# Designing a minibinder against PhnB

The target is the bacterial protein PhnB: MNTIELDMIVTDSLVALRTYRSVFDVAVIQETSFDPGLNEAVFSIYGLTIHLLDENPDYQLAAPKENQIFPFWINVTVSDINITFNKALNSGFTEIQPITNIPDFGVSNAVLQDPFGYQWMLHEVHEEKSPEELEKMMKETFKG

The starting minibinder is: GELTIRERLEAAITAVEIALEIFRETGADPKNIESLENVLRYLRWVRRQIDESGLPEDELDPKLRYRVEVAQDQLVRVVKREYGLDN

The predicted pose of the binder on its target:
């Protein structure tokens, strides 16, 4: 069976695990109690397995730099974007884009940066729109 | 010459088991015994992941070698700590 998992390099994987547990509903799969620089923490978040690895220069594992720009978000669909967004802010995440309701598409979105430099898009679906509804809205928006 | 990931894993497990037995017989610091138990538990978890995957050696995730190597590094650090050999 084909699967996909994500590896995320951070300065301290055990701290990162505790931070993500405070924001999201996660299942801890494995965590180590090794010296700093040798730890790994593995958890499942809404069906995705994430491996947090300590940065380790001997193996070219580098955590994000403070001003590093990533060309992706980790996109998470949540049941209540207000609750998750506030938990994130209280856990040291920084707001990148505020909660934005887009009623024509039946969704709300937000973007946050976590304390370790990764960006998360929070997504809440209020009303599922069909492809035909989406096409109609796009045509209306761009009719000239 | 290079050991496969499975060969390195089994050698690491054996090394930790031997060190743990010596620590228990010589009355090592309980914190260091616990540290070796943690290393052994992690290595056995890695072995379970490999066994449950059913994958042949050439399809194993290269990250598994890293996992074995950091566990070996932790073993060495704990042993040096127990005997006052850390620099």
């Amino acid at each position: 069976m084909n699967t996909i998992e994500l590896d995320m390099i951070v300065t301290d994987s055990l701290v990162a695990l505790r931070t993500y547990r405070s924001v999201f509903d996660v299942a801890v799969i494995q965590e180590t109690s090794f010296d700093p620089g040798l730890n790994e923490a593995v958890f499942s978040i809404y069906g995705l397995t994430i491996h947090l690895l300590d940065e380790n220069p001997d193996y070219q594992l580098a955590a994000p730099k403070e001003n590093q720009i990533f060309p992706f978000w980790i996109n998470v669909t949540v049941s209540d974007i207000n609750i998750t967004f506030n938990k994130a802010l209280n856990s040291g995440f920084t707001e990148i884009q505020p909660i934005t309701n887009i009623p024509d598409f039946g969704v709300s979105n937000a973007v946050l940066q976590d304390p370790f430099g990764y960006q998360w898009m929070l997504h809440e679906v209020h009303e599922e729109k069909s492809p035909e509804e989406l096409e109609k809205m796009m045509k209306e928006t761009f009719k000239g | 010459g290079e050991l496969t990931i499975r060969e390195r894993l089994e050698a690491a497990i054996t090394a930790v088991e031997i060190a743990l037995e010596i620590f228990r017989e010589t009355g090592a610091d309980p914190k260091n015994i616990e540290s070796l138990e943690n290393v052994l538990r992690y290595l056995r978890w890695v072995r379970r992941q490999i066994d449950e995957s059913g994958l042949p050696e050439d399809e194993l995730d290269p990250k598994l070698r890293y996992r074995v190597e950091v566990a070996q590094d932790q073993l060495v650090r704990v042993v040096k700590r127990e005997y006052g050999l850390d620099n």

All structures here are computed, and every gain, loss or lack of change in binding is an estimate rather than a measurement.

## Positions away from the contact surface

The first variant, Leu64→Asp in the binder's helix 3, is predicted to bind better than the starting design. Neither side chain touches the target steadily, so contacts do not explain the gain. This variant becomes the parent.

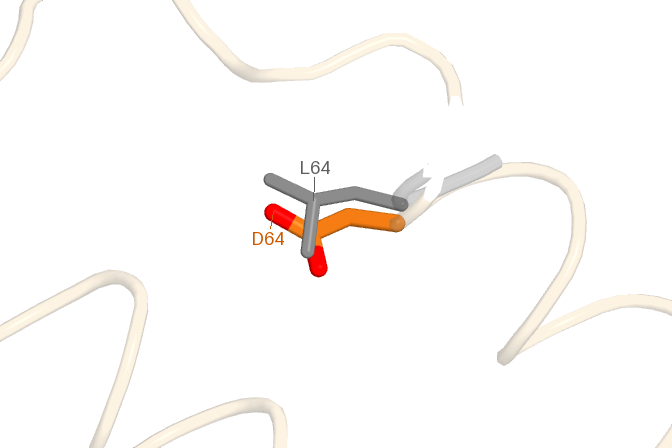
Leu64→Asp, with the old side chain gray and the new one orange; target residues, blue in the close-ups, are too distant to appear here. Here and below, any dashes link polar atoms that lie close in one sampled model; a bond that most other predictions lack is treated as absent in the text.

With Val16→Thr and Ile18→Thr in helix 1, plus Arg41→Glu and Gln49→Glu in helix 2, predicted affinity rises. Glu41 grazes target Gln30, while the other positions have no steady target contact before or after. No single mutation can be credited, and all four pass into the new parent.

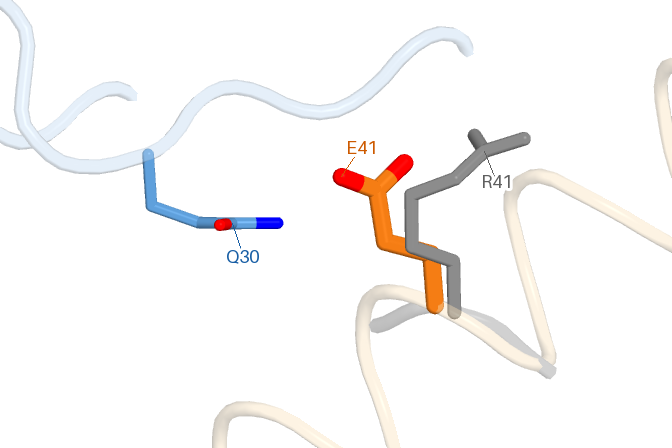
Arg41→Glu beside target Gln30.

## The target's strands and the loop around Phe34

Combining Val39→His, Lys63→Val, Arg67→Pro and Arg77→Asn is strongly disfavored by the calculation, which finds no reliable binding arrangement. In the parent, Val39 rests on target Phe34, while Lys63, Arg67 and Arg77 form salt bridges with target Asp7, Glu40 and Asp35, respectively. Losing those positive charges probably matters, and proline may also distort helix 3. The parent is kept.

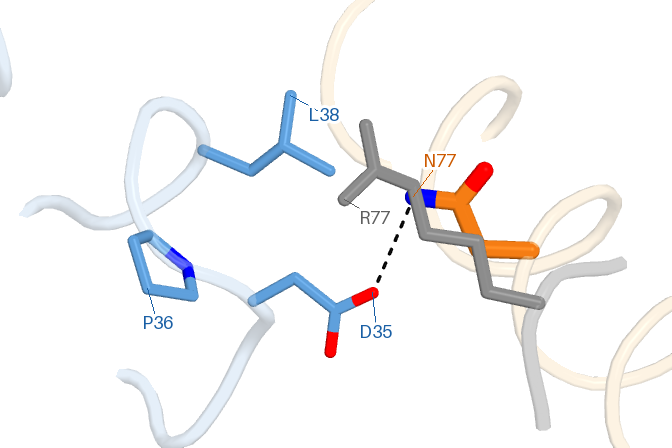
Arg77→Asn with target Asp35, Pro36 and Leu38.

Trp45→Arg, in helix 2, is predicted to bind much worse. The tryptophan lies against target Gln30 and Val42. Arginine keeps the Gln30 contact and hydrogen-bonds to the backbone of target Ile29, but leaves Val42. A flexible, charged chain seems a poor substitute for a broad ring on this strand surface.

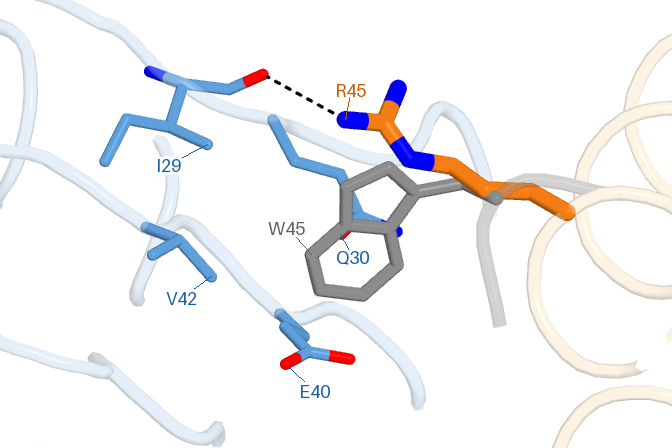
Trp45→Arg with target Ile29, Gln30, Glu40 and Val42.

Computed binding goes down sharply with Val39→Trp. The new ring still meets target Phe34 and adds a hydrogen bond to target Ser33. However, binder Asp73 and Gln74 lose their packing on target Leu38, and Arg77 its packing on Asp35. The extra bulk on helix 2 may disturb the loop's fit against helix 3.

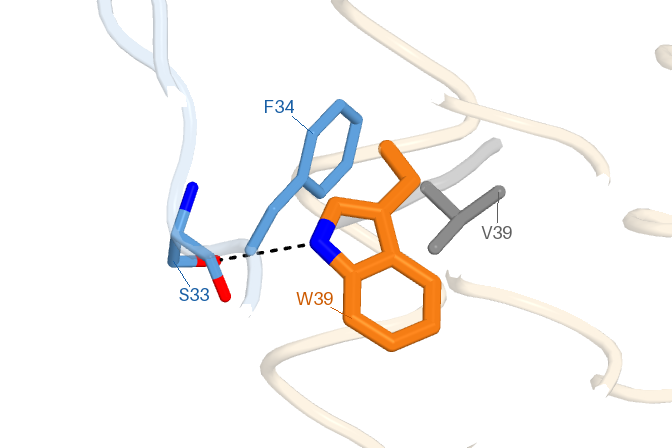
Val39→Trp beside target Ser33 and Phe34.

Together, Asn38→Leu, Tyr42→Glu, Tyr66→Glu and Arg81→Ser are predicted to be highly deleterious, and the complex cannot be modelled with confidence. The parent's Tyr42 covers target Thr32 and Phe34, its Tyr66 covers target Tyr59 and Leu61, and its Arg81 pairs with Asp35. Trading aromatic rings for carboxylates near an acidic surface is a plausible cause.

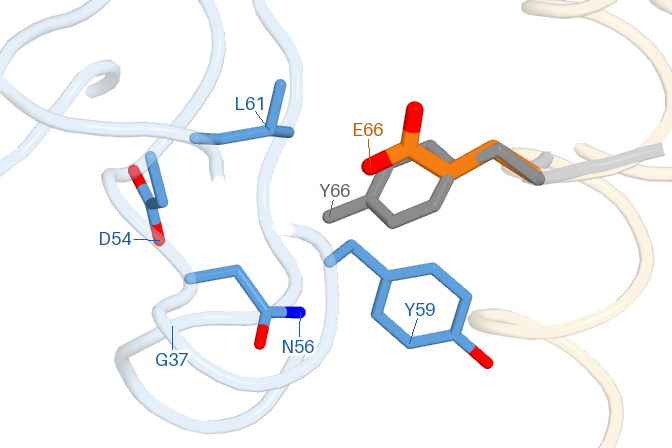
Tyr66→Glu, laid onto the parent's pose, with target Asn56, Tyr59 and Leu61.

The helix 2 variant Asn38→Glu, Glu41→Arg, Trp45→Arg and Val46→Ile is predicted to bind far worse. Glu38 settles against target Thr32, Ser33 and Phe34, where asparagine barely reached, while Arg41 and Ile46 make no steady target contact. Arg45 again misses target Val42, and since that mutation is costly alone, it could account for much of the loss.

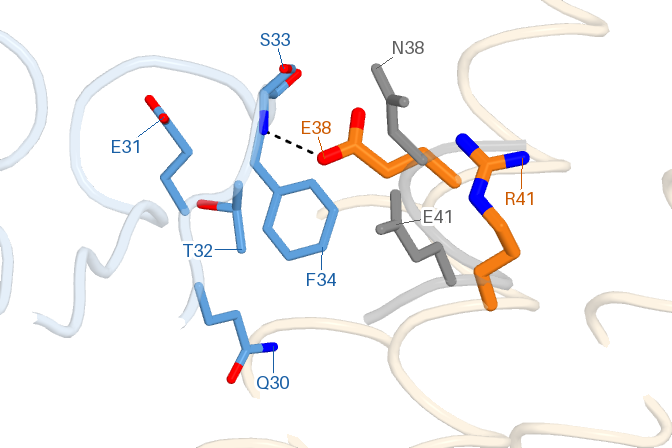
Asn38→Glu and Glu41→Arg along target residues Gln30 to Phe34.

Predicted affinity falls steeply with Glu41→Gln, Lys63→Asp, Ala71→Met and Gln74→Asn, and no dependable pose emerges. Asp63 puts a negative charge where lysine paired with target Asp7. Asn74 may also be too short to reproduce the glutamine's hydrogen bonds to target Asp35, though neither effect is isolated.

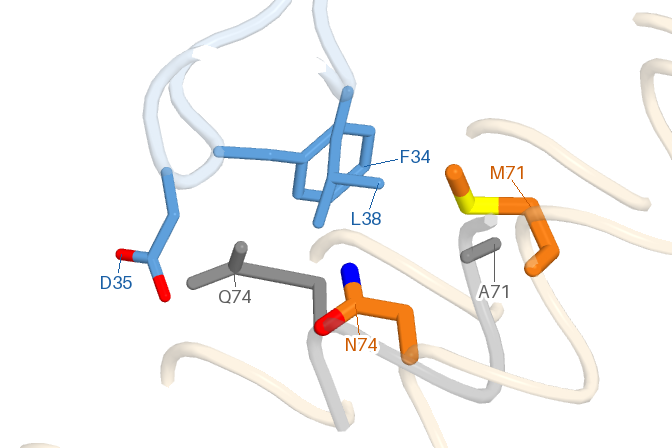
Gln74→Asn and Ala71→Met with target Phe34, Asp35 and Leu38.

## The Tyr59 loop and the acidic residues

The calculation disfavors Trp45→Ala, Tyr66→Trp, Arg77→His and Arg81→Asn in combination. Trp66 extends its packing to target Glu40 and Leu53 but lacks tyrosine's hydrogen bond to target Asn56. Ala45 only brushes Gln30, and the salt bridges to Asp35 give way to a hydrogen bond from His77. Whatever the larger ring offers apparently cannot cover these losses.

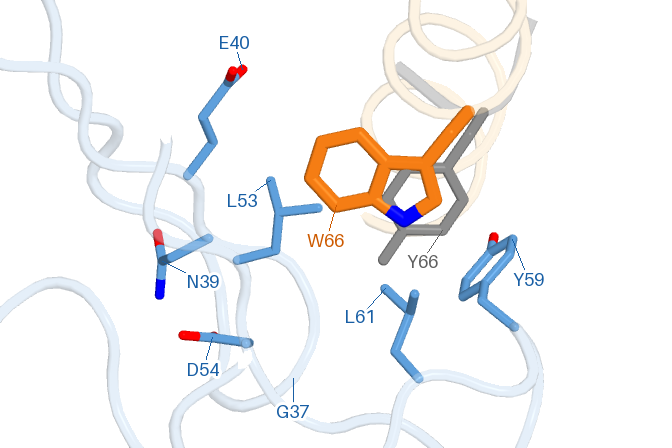
Tyr66→Trp with target Glu40, Leu53, Tyr59 and Leu61.

A variant carrying Trp45→Ser, Asp73→Val, Gln74→Tyr and Arg77→Trp is predicted to bind much worse, with no trustworthy placement on the target. It removes the ring over target Gln30 and Val42 and puts large aromatics where polar side chains held Asp35. Either could contribute.

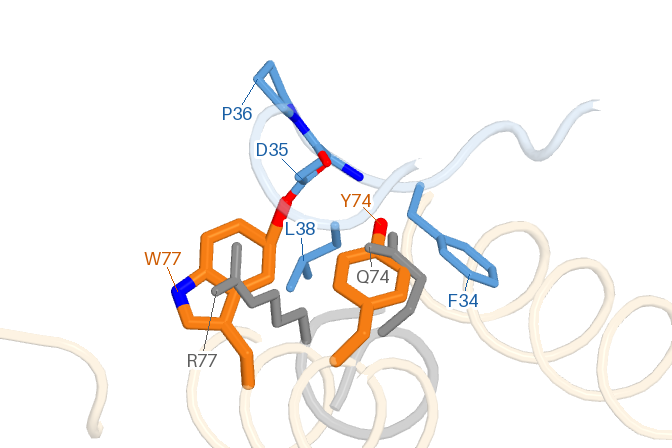
Gln74→Tyr and Arg77→Trp with target Phe34, Asp35, Pro36 and Leu38.

Val70→Arg, in helix 3, is predicted to be deleterious. Like valine, arginine packs on target Leu38, and it adds contact with Tyr59 and a salt bridge to Glu40. But binder Tyr66 loses target Asn56 and Tyr59, and Lys63 loses its hydrogen bond to target His51. The long side chain appears to gain contacts at its neighbors' expense.

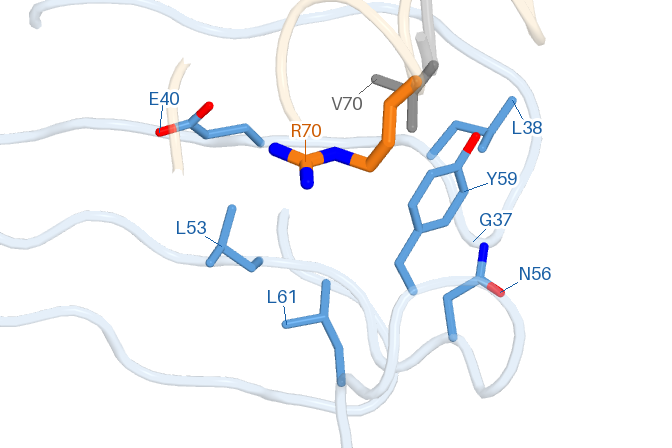
Val70→Arg with target Leu38, Glu40 and Tyr59.

With Trp45→Arg, Glu59→Ala, Leu60→Ser and Lys63→Arg, computed binding goes down. Binder positions 59 and 60 lie in a loop without steady target contact. Arg63 retains target Asp7 and His51 and adds a salt bridge to Glu5, while Arg45 lacks the Val42 contact. The drop is milder than for Trp45→Arg alone, so the other mutations may partly compensate.

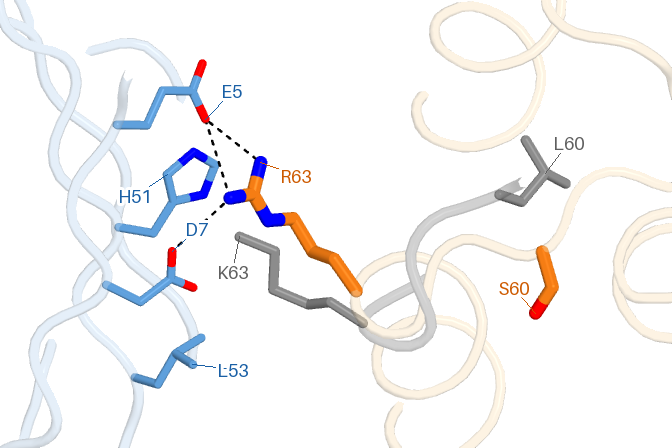
Lys63→Arg and Leu60→Ser with target Glu5, Asp7, His51 and Leu53.

Lys63→Tyr alone is strongly disfavored by the calculation. The ring leans on target Leu53, giving up the salt bridge to Asp7 and the hydrogen bond to His51. This site evidently prefers a positive charge to added hydrophobic contact.

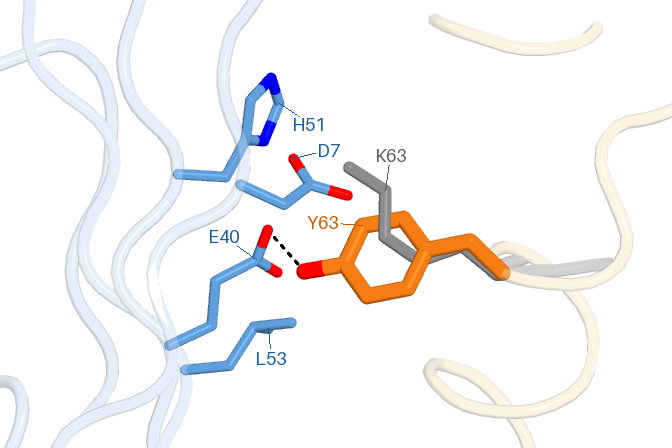
Lys63→Tyr with target Asp7, His51 and Leu53.

## Around Asp35 and Glu40

For Gln74→Val, predicted affinity falls a long way. Glutamine lies against target Phe34, Asp35 and Leu38, hydrogen-bonding to both the backbone and side chain of Asp35. Valine keeps only Phe34, and binder Val39, Asp73 and Arg77 also lose packing. The glutamine's reach and amide seem to organize this whole patch.

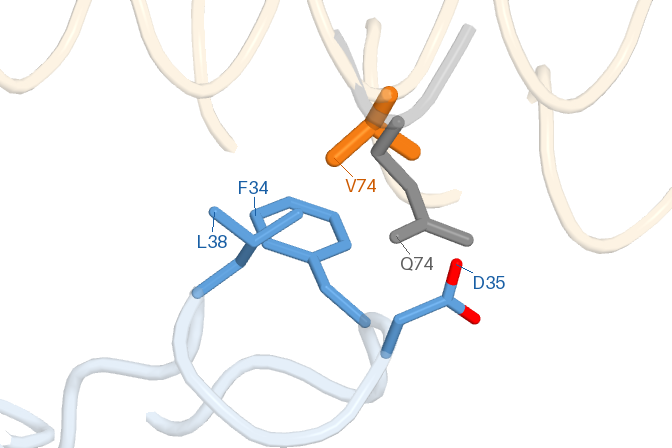
Gln74→Val with target Phe34, Asp35 and Leu38.

Arg67→Tyr is predicted to bind far worse. Tyrosine hydrogen-bonds to arginine's partners, target Glu40 and His51, but cannot form the salt bridge to Glu40. Binder Lys63 and Tyr66 lose hydrogen bonds too. Reaching the same partners appears insufficient without the charge.

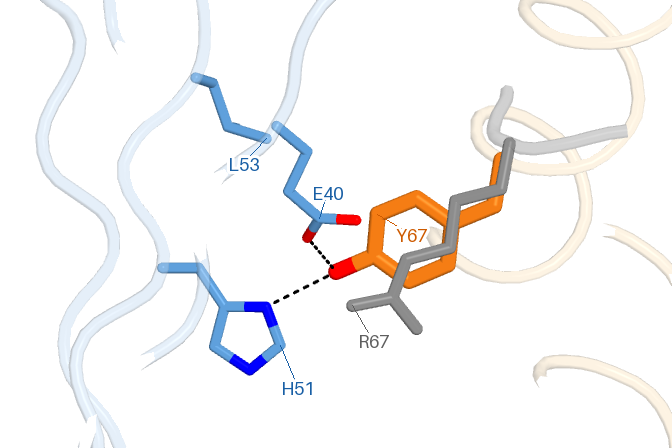
Arg67→Tyr with target Glu40, His51 and Leu53.

The mutation Tyr42→Asp is predicted to be deleterious. Aspartate still touches target Phe34 and finds a hydrogen bond to Gln30, but loses the packing on Thr32 and the hydrogen bond to Glu40. Tyrosine probably fits because it provides both a flat surface and a hydroxyl donor.

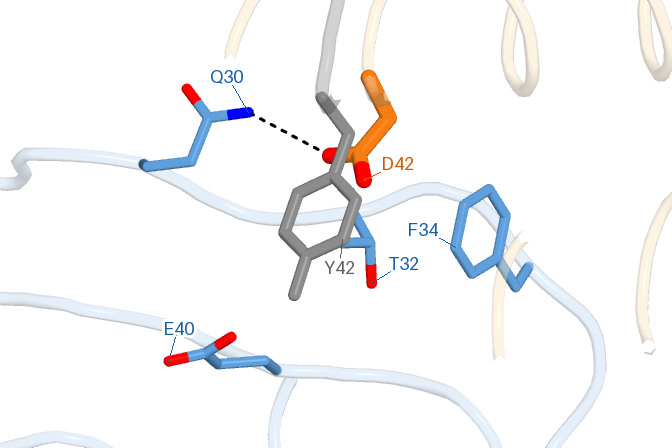
Tyr42→Asp with target Gln30, Thr32, Phe34 and Glu40.

## Across both contact helices

Computed binding goes down when Asp29→Ser, Trp45→Arg, Glu59→Ile and Lys63→Arg are combined. The binder's loop positions 29 and 59 stay out of steady contact. Arg63 again bridges target Glu5 and Asp7, and Arg45 again leaves Val42. Both variants with Arg63 soften the cost of Trp45→Arg, which suggests compensation, although Lys63→Arg is not tested alone.

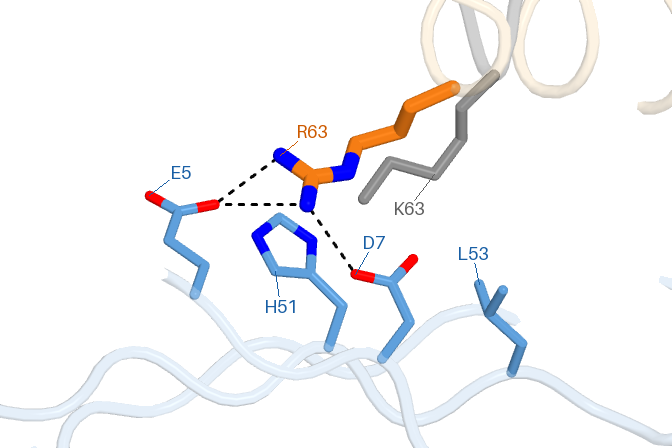
Lys63→Arg with target Glu5, Asp7 and His51.

The calculation heavily disfavors Val39→Ala, Trp45→Asn, Glu69→Lys and Asp73→Trp together. Ala39 still touches target Phe34, and Trp73 adds target Tyr59 to the existing Leu38 contact. However, Asn45 has no steady partner, and Lys69 lacks glutamate's hydrogen bond to Tyr59. These losses likely outweigh the new packing.

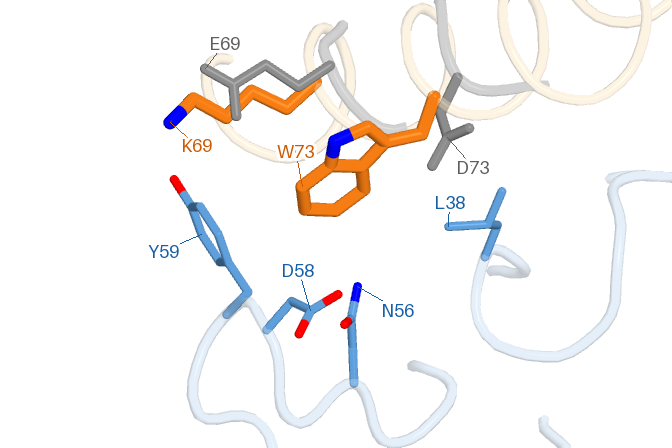
Asp73→Trp and Glu69→Lys with target Leu38 and Tyr59.

With Val39→Ala, Lys63→Phe, Arg67→Asp and Arg77→Lys, predicted affinity falls sharply. Ala39 scarcely reaches target Phe34, and Phe63 exchanges Asp7 and His51 for Leu53. Asp67 sits near the like charge of target Glu40, while Lys77 packs on Asp35 and Leu38 without a salt bridge. The loss of charge pairing is the likeliest explanation.

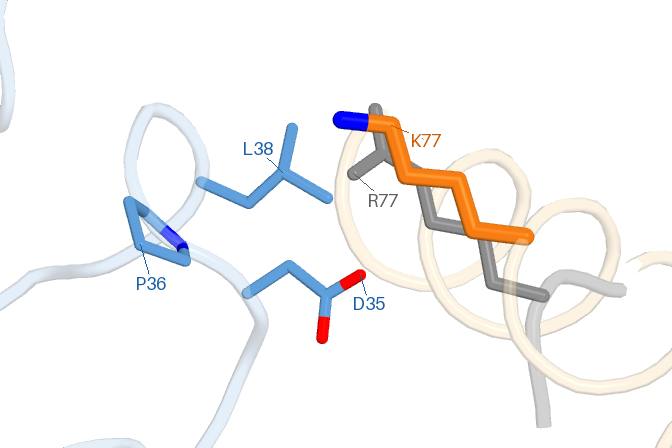
Arg77→Lys with target Asp35, Pro36 and Leu38.

## The interface as a whole

The best design is the parent carrying Val16→Thr, Ile18→Thr, Arg41→Glu, Gln49→Glu and Leu64→Asp: GELTIRERLEAAITATETALEIFRETGADPKNIESLENVLEYLRWVRREIDESGLPEDELDPKDRYRVEVAQDQLVRVVKREYGLDN

It has a confidently modelled interface and is predicted to bind far better than the starting design. Its mutations all lie outside the main contacts, which leave the gain largely unexplained.

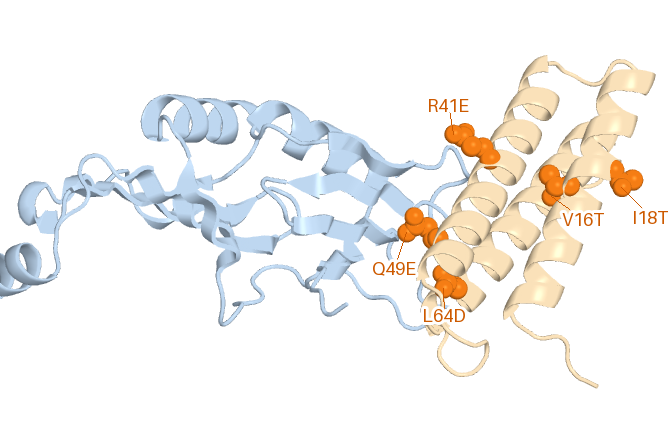
The final complex, with the target pale blue, the binder pale orange and the mutated side chains as orange spheres.

For this target, the predictions favor positive side chains facing its acidic residues: binder Lys63, or possibly arginine, against Asp7, and Arg67 against Glu40. Arg77 and Arg81 pair with target Asp35, though neither is tested alone. Gln74 supplies a long, polar side chain for the same loop.

They also favor aromatic cover, with binder Trp45 on target Gln30 and Val42, and binder Tyr42 on target Thr32 and Phe34. Tyr66 and Glu69 engage target Tyr59, but their value is less certain because they change only in combinations. Compact valines suit binder positions 39 and 70, against target Phe34 and Leu38.

The calculations argue against adding bulk at those valines, removing the positive charge at 63 or 67, shortening Gln74, or giving up the rings at 42 and 45. A new hydrogen bond or salt bridge is not enough for a predicted gain when it displaces the contacts around it.